# Mutational analysis of a minibinder against a Sphingomonas winged helix protein

The target is a winged helix DNA-binding domain-containing protein from an unclassified Sphingomonas, possibly a single domain of it: MQLARMAEGLQYGPSLTTRDIAPPGTAIPSHLLVAAKLLGDLRQKQEAFLGRPGLFSDPGWDILLSILIDEGSGRPSYVKSVTIAAGLPDTTGLEWIRRLELHGLIISKADAADRRRRLLSLSIKGRNGLLGVLRSFVTSARP

The starting design is an 81-residue, three-helix minibinder: SKDLKEFEKLNKKLIENRNGSKEELLDIFKEQEKAVGRILAEASFDLPENKGLTLEELKKKVSKKIDKMYDKAKEEIKKSQ

The site is largely helical. Target Ala35, Leu38, Leu42, Phe49 and Leu50 form a hydrophobic strip bordered by polar Asp41, Lys45 and Gln46. Target loop residues Leu55 and Phe56 and a C-terminal stretch including Arg135, Phe137 and Val138 extend the surface.

All structures here are computed, and each binding outcome comes from scoring those structures rather than from measurement. Each mutant is built on, and compared with, the running best, initially the starting design.

## 1. F29Y

With F29Y in binder helix 2, predicted binding is much weaker. Binder Phe29 sits among target Leu42, Lys45, Gln46 and Leu50, whereas the mutant cannot be placed reliably on the target. The added hydroxyl may lack room or a hydrogen-bond partner in this largely nonpolar setting. Phe29 is retained.

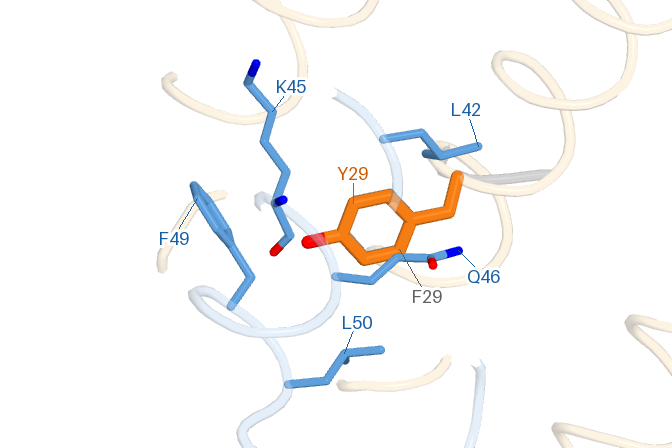
F29Y laid onto the earlier design's pose, with the old side chain gray, the new one orange, and target Leu42, Lys45, Gln46, Phe49 and Leu50 blue. Dashes in these pictures mark polar contacts in a single prediction; only those that persist from model to model count as bonds in the text.

## 2. L4E

The helix 1 mutation L4E is predicted to be beneficial. Binder Leu4 touches target Leu38, while Glu4 lies against target Val34. Elsewhere, binder Leu58 replaces Leu40 against target Val138, and hydrogen bonds to target Lys45 and Arg52 disappear. Glutamate may suit a partly exposed position, although these mixed changes do not clearly explain the gain. This mutant becomes the running best.

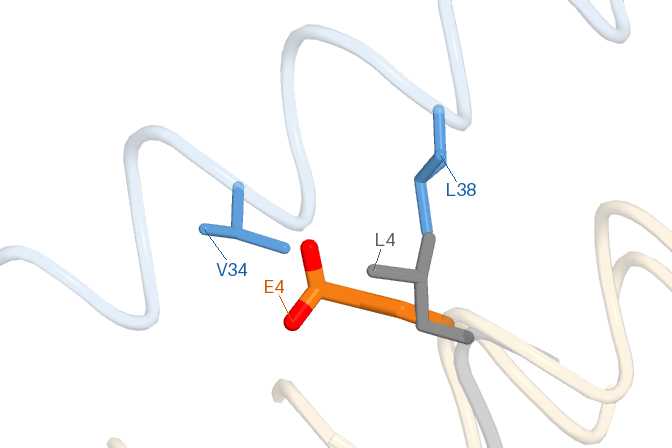
L4E with target Val34 and Leu38.

## 3. E8N/I39R

The modelled interface deteriorates sharply with E8N/I39R, in helices 1 and 2. Binder Glu8 only grazes target Leu38, and Asn8 has no lasting contact. Binder Ile39 rests on target Val34, whereas Arg39 merely skims Val34, Ala35 and Leu38. A charge beside this hydrophobic patch is a plausible cause, but the two effects are not separated. Neither mutation is kept.

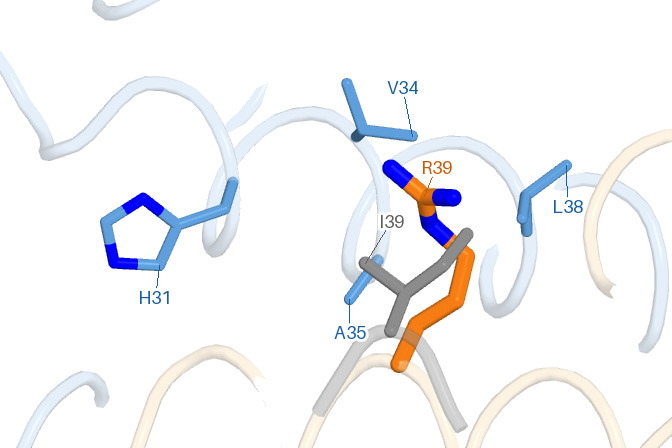
I39R with target His31, Val34, Ala35 and Leu38.

## 4. Y70I

The helix 3 mutant Y70I is predicted to bind more weakly. Binder Tyr70 hydrogen-bonds to target Gln46, but the shorter, nonpolar Ile70 finds no consistent partner. Binder Leu26 also leaves target Phe56. New contacts, including a hydrogen bond from binder Glu33 to target Gln46, apparently fail to compensate, and Tyr70 stays.

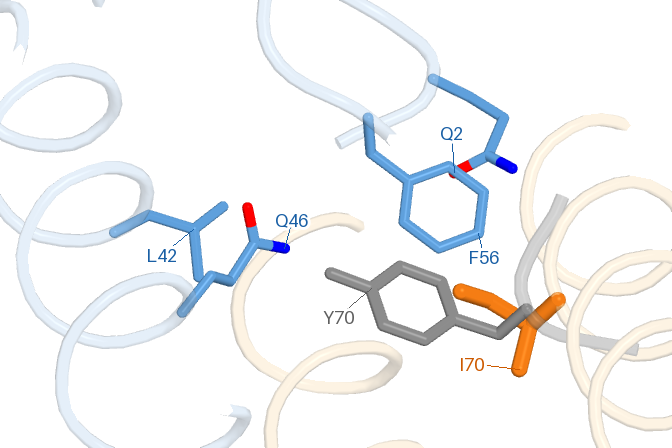
Y70I with target Gln2, Leu42, Gln46 and Phe56.

## 5. N50S/E76M

N50S/E76M, in the loop after helix 2 and in helix 3, is predicted to be neutral. Binder Asn50 hydrogen-bonds to the backbone of target Ser140, and binder Glu76 touches target Leu55. Neither replacement holds a contact, and the binder adopts a different pose, which makes the individual losses hard to judge. The running best is unchanged.

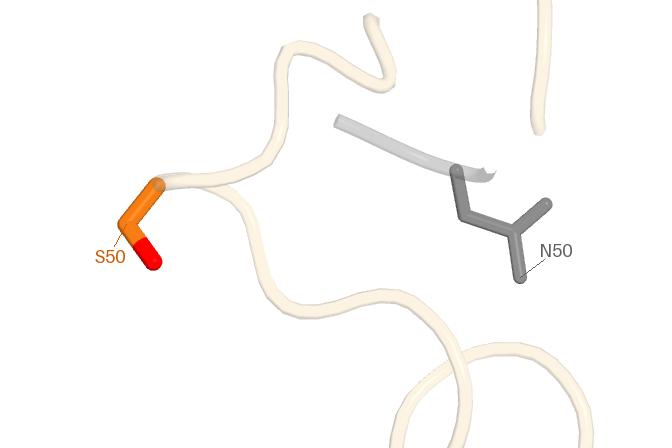
N50S, with the old binder laid onto the new pose and no target residue near enough to draw.

## 6. L25V/A41M

Predicted binding is essentially unchanged by L25V/A41M in helix 2. Binder Val25 preserves the leucine's contact with target Phe49. Met41 reaches target Phe137 and Val138, where Ala41 only brushes the latter. However, binder Leu14 and Arg18 lose target Phe49, so gains and losses may cancel. The pair is not carried forward.

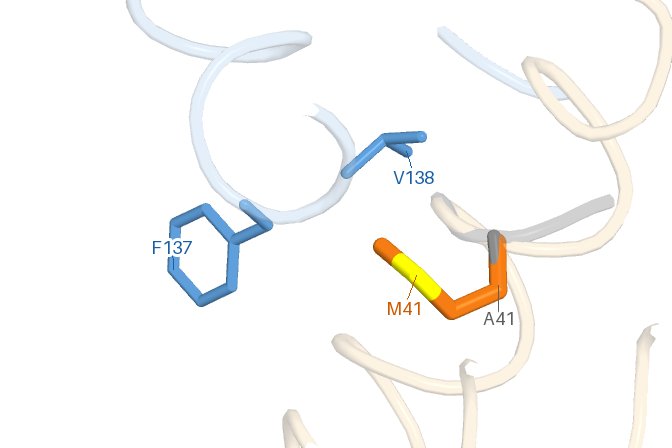
A41M with target Phe137 and Val138.

## 7. K59Y

With K59Y in helix 3, predicted binding is stronger. Neither Lys59 nor Tyr59 of the binder consistently touches the target, so the contacts do not explain the result. An effect on the binder's own fold is possible. The running best is now L4E/K59Y.

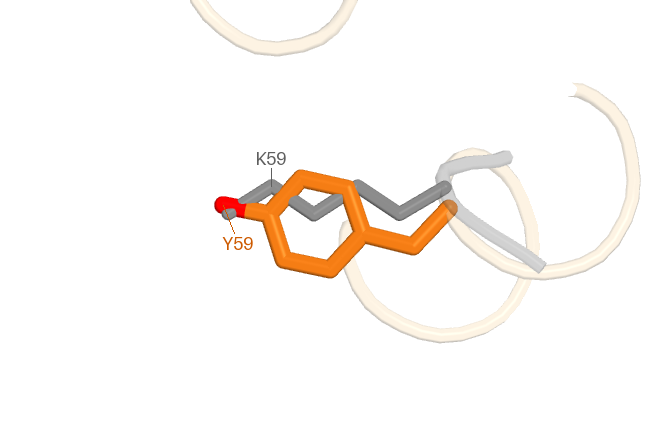
K59Y, with no target residue near enough to draw.

## 8. F29W/I39S

The helix 2 pair F29W/I39S is predicted to be strongly deleterious. Binder Phe29 nestles among target Leu42, Lys45, Gln46, Phe49 and Leu50. In the mutant's altered pose, Trp29 instead meets target Leu16, Ile21, Ala22 and Pro23, and binder position 39 moves from target His31 to Leu3. Together with F29Y, this suggests that the original niche disfavors side chains larger than phenylalanine, although I39S may contribute. Both mutations are discarded.

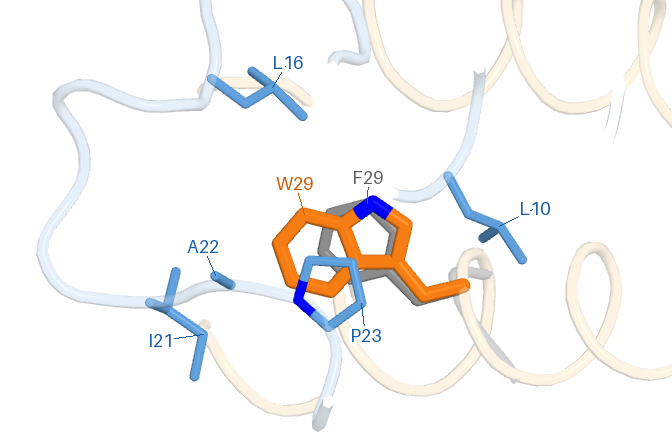
F29W, with the old binder laid onto the new pose, beside target Leu10, Leu16, Ile21, Ala22 and Pro23.

## 9. E33D/N50S

The mutant E33D/N50S, altered in helix 2 and the following loop, is predicted to bind far more weakly. Binder Glu33 lies against target Leu42, and binder Asn50 now only grazes target Thr139. The mutant has no reliable placement. Because N50S appears in an earlier neutral pair, the shorter reach of Asp33 is the likelier cause, though neither mutant isolates it. The running best stands.

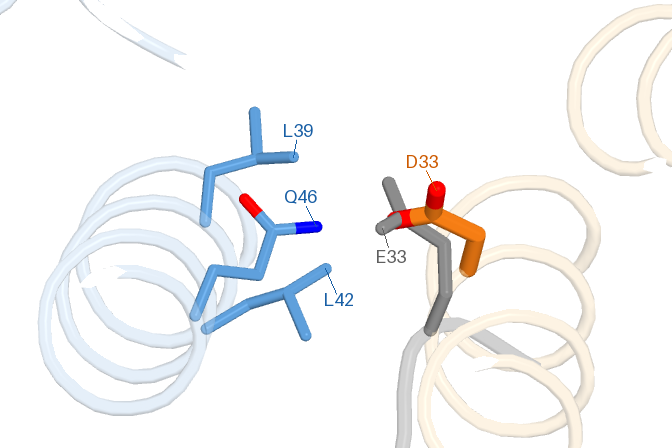
E33D with target Leu39, Leu42 and Gln46.

## 10. Q32F

Q32F in helix 2 makes predicted binding much weaker. Binder Gln32 touches target Leu42, and Phe32 reaches both Leu42 and Lys45. Meanwhile, binder Phe7 loses target Asp41 and Leu42, and binder Glu4 loses target Val34. The rigid ring may gain its own contact at the cost of displacing helix 1. Gln32 is retained.

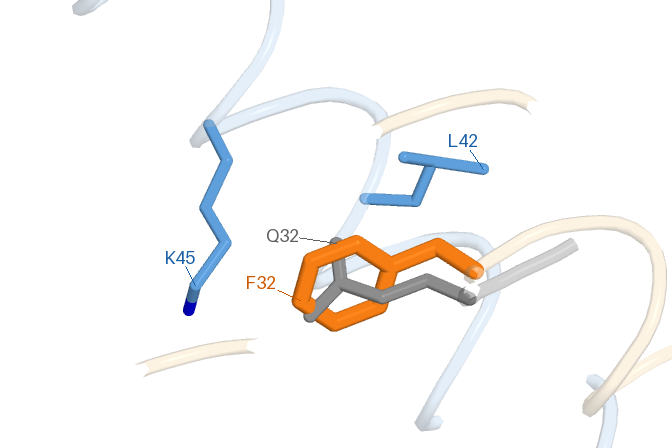
Q32F with target Leu42 and Lys45.

## 11. E33A

With E33A in helix 2, the modelled interface deteriorates. Binder Ala33 scarcely reaches target Leu42, against which Glu33 rests, and new hydrogen bonds from binder Glu49 and Asn50 to target Ser140 do not appear to offset this. As with E33D/N50S, the result suggests that position 33 needs side-chain length. The mutation is dropped.

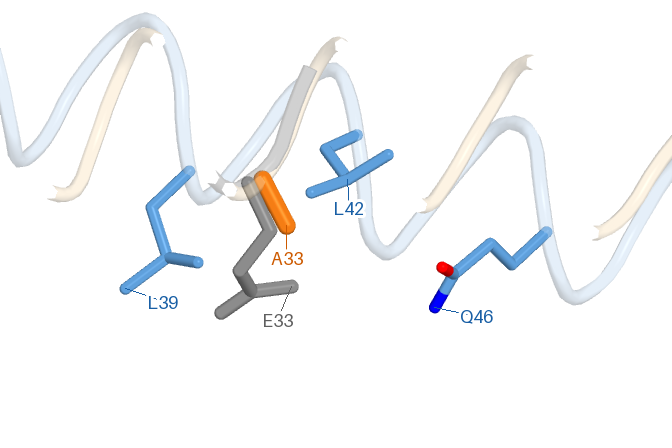
E33A with target Leu39, Leu42 and Gln46.

## 12. K68M

The helix 3 mutation K68M is predicted to be neutral. Binder position 68 makes no persistent target contact as lysine or methionine, which probably explains why its charge matters little. Binder Lys65 gains a contact with target Ala141 without evident benefit. The running best keeps Lys68.

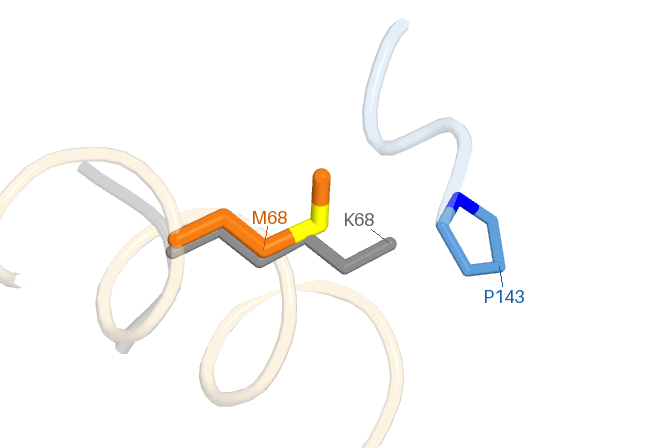
K68M with target Pro143.

## 13. Q32M

The helix 2 mutant Q32M is predicted to bind about as tightly as the running best. Binder Met32 touches target Leu42 just as Gln32 does, and other binder residues add contacts with target Lys45 and Ser140. Comparison with Q32F suggests that a slim, flexible shape matters more here than polarity. The mutation is not adopted.

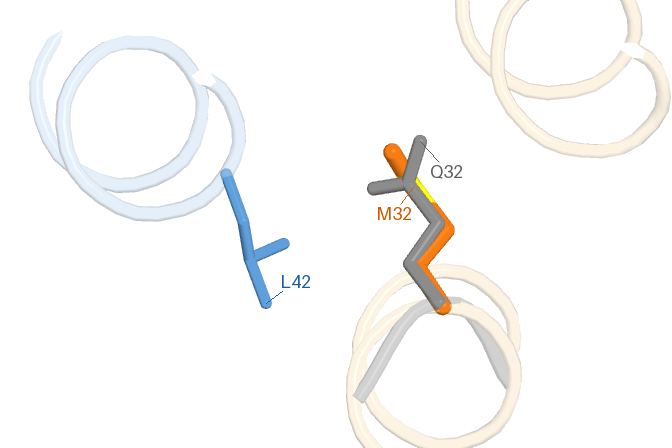
Q32M with target Leu42.

## 14. S44F/M69K

The modelled interface improves with S44F/M69K, in helices 2 and 3. Binder Ser44 only skims target Arg135, Val138 and Thr139, whereas Phe44 settles among Ile21, Leu32, Leu134, Arg135 and Val138. Binder Lys69 reaches target Phe56, where Met69 has no stable contact, and binder Glu49 gains a salt bridge to target Arg135. Filling a hydrophobic pocket is an attractive explanation, but neither mutation is tested alone. Both join the running best.

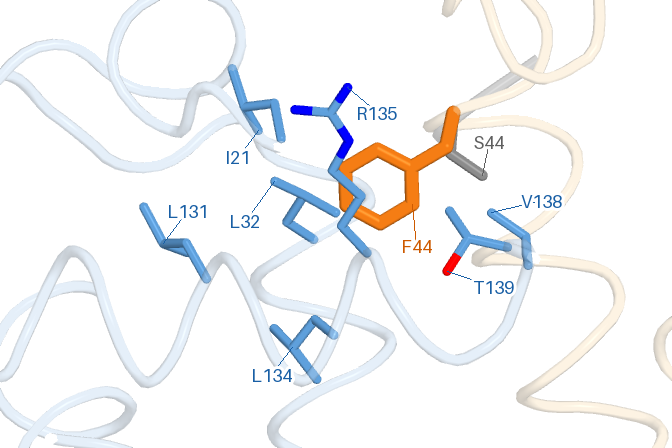
S44F with target Ile21, Leu32, Leu131, Leu134, Arg135, Val138 and Thr139.

## 15. L14Q/A41L

For L14Q/A41L, in helices 1 and 2, predicted binding is far weaker. Binder Leu14 spans target Lys45 and Phe49, but Gln14 keeps only Lys45. Binder Leu41 meets target Val138 more fully than Ala41 does, while binder Leu26 loses target Leu55. Reduced nonpolar cover for Phe49 may contribute, although the neutral L25V/A41M mutant also loses the Leu14 contact with that ring, and Leu41 could share responsibility. Neither mutation is kept.

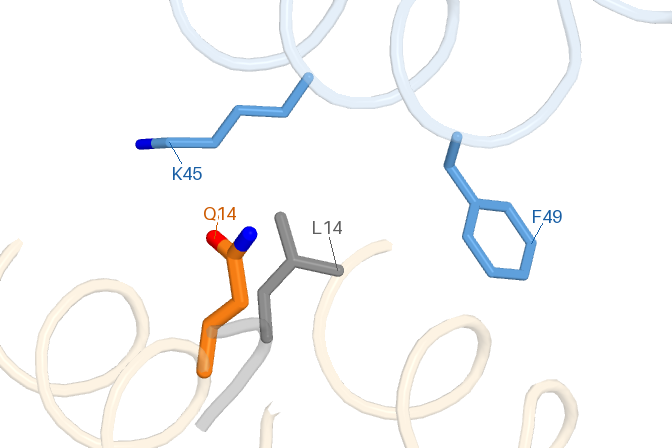
L14Q with target Lys45 and Phe49.

## 16. L58M

L58M in helix 3 leaves predicted binding about the same. Binder Met58 rests on target Val138, which Leu58 only brushes. Binder Phe44 and Val62 already touch that valine, so further cover may add little. Leu58 stays.

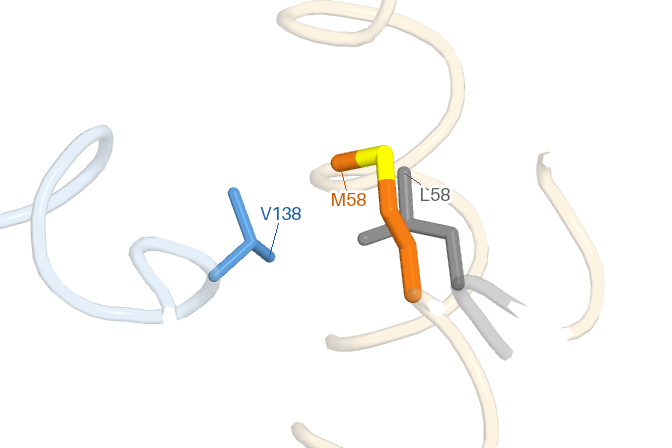
L58M with target Val138.

## The best design

The overall best, L4E/S44F/K59Y/M69K, has a confidently modelled interface and is predicted to bind much more tightly than the starting design.

Its sequence is: SKDEKEFEKLNKKLIENRNGSKEELLDIFKEQEKAVGRILAEAFFDLPENKGLTLEELYKKVSKKIDKKYDKAKEEIKKSQ

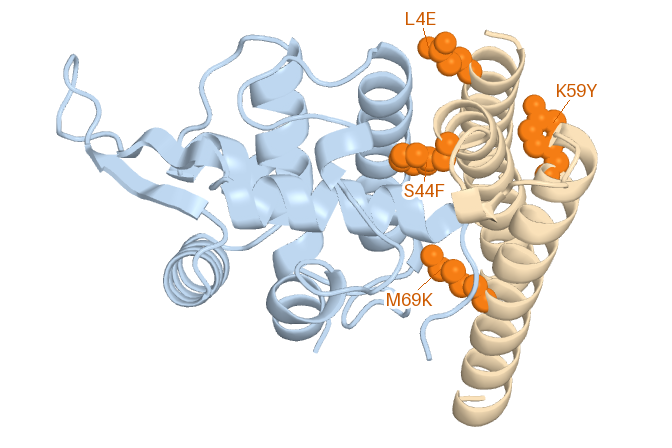
The whole final complex, with the target pale blue, the binder pale orange and the side chains that differ from the start as orange spheres.

## What the predictions favor

The predictions favor a binder that covers the target's hydrophobic strip with closely fitting nonpolar side chains. Binder Phe29 sits between target Leu42 and Leu50, binder Phe7 and Val36 cover target Leu38, and binder Leu14 and Leu25 meet target Phe49. The best design also places an aromatic ring, Phe44, in the pocket around target Leu32 and Leu134, and Lys69 against target Phe56, with the benefit established only for the pair.

Around this core, the models favor a long side chain such as glutamate at binder position 33 and a flexible glutamine or methionine at 32, both against target Leu42. They also prefer binder Tyr70, which can hydrogen-bond to target Gln46, and, for less clear reasons, Glu4 and Tyr59.

The predictions disfavor tyrosine at binder position 29, phenylalanine at 32, alanine at 33 and isoleucine at 70. Binder Trp29, Asp33, Arg39 and Gln14 are also suspect, although each appears only in a double mutant. Extra contacts alone, as from binder Met58, bring no predicted gain, and added bulk appears useful only where it leaves the packing along the target's hydrophobic strip intact.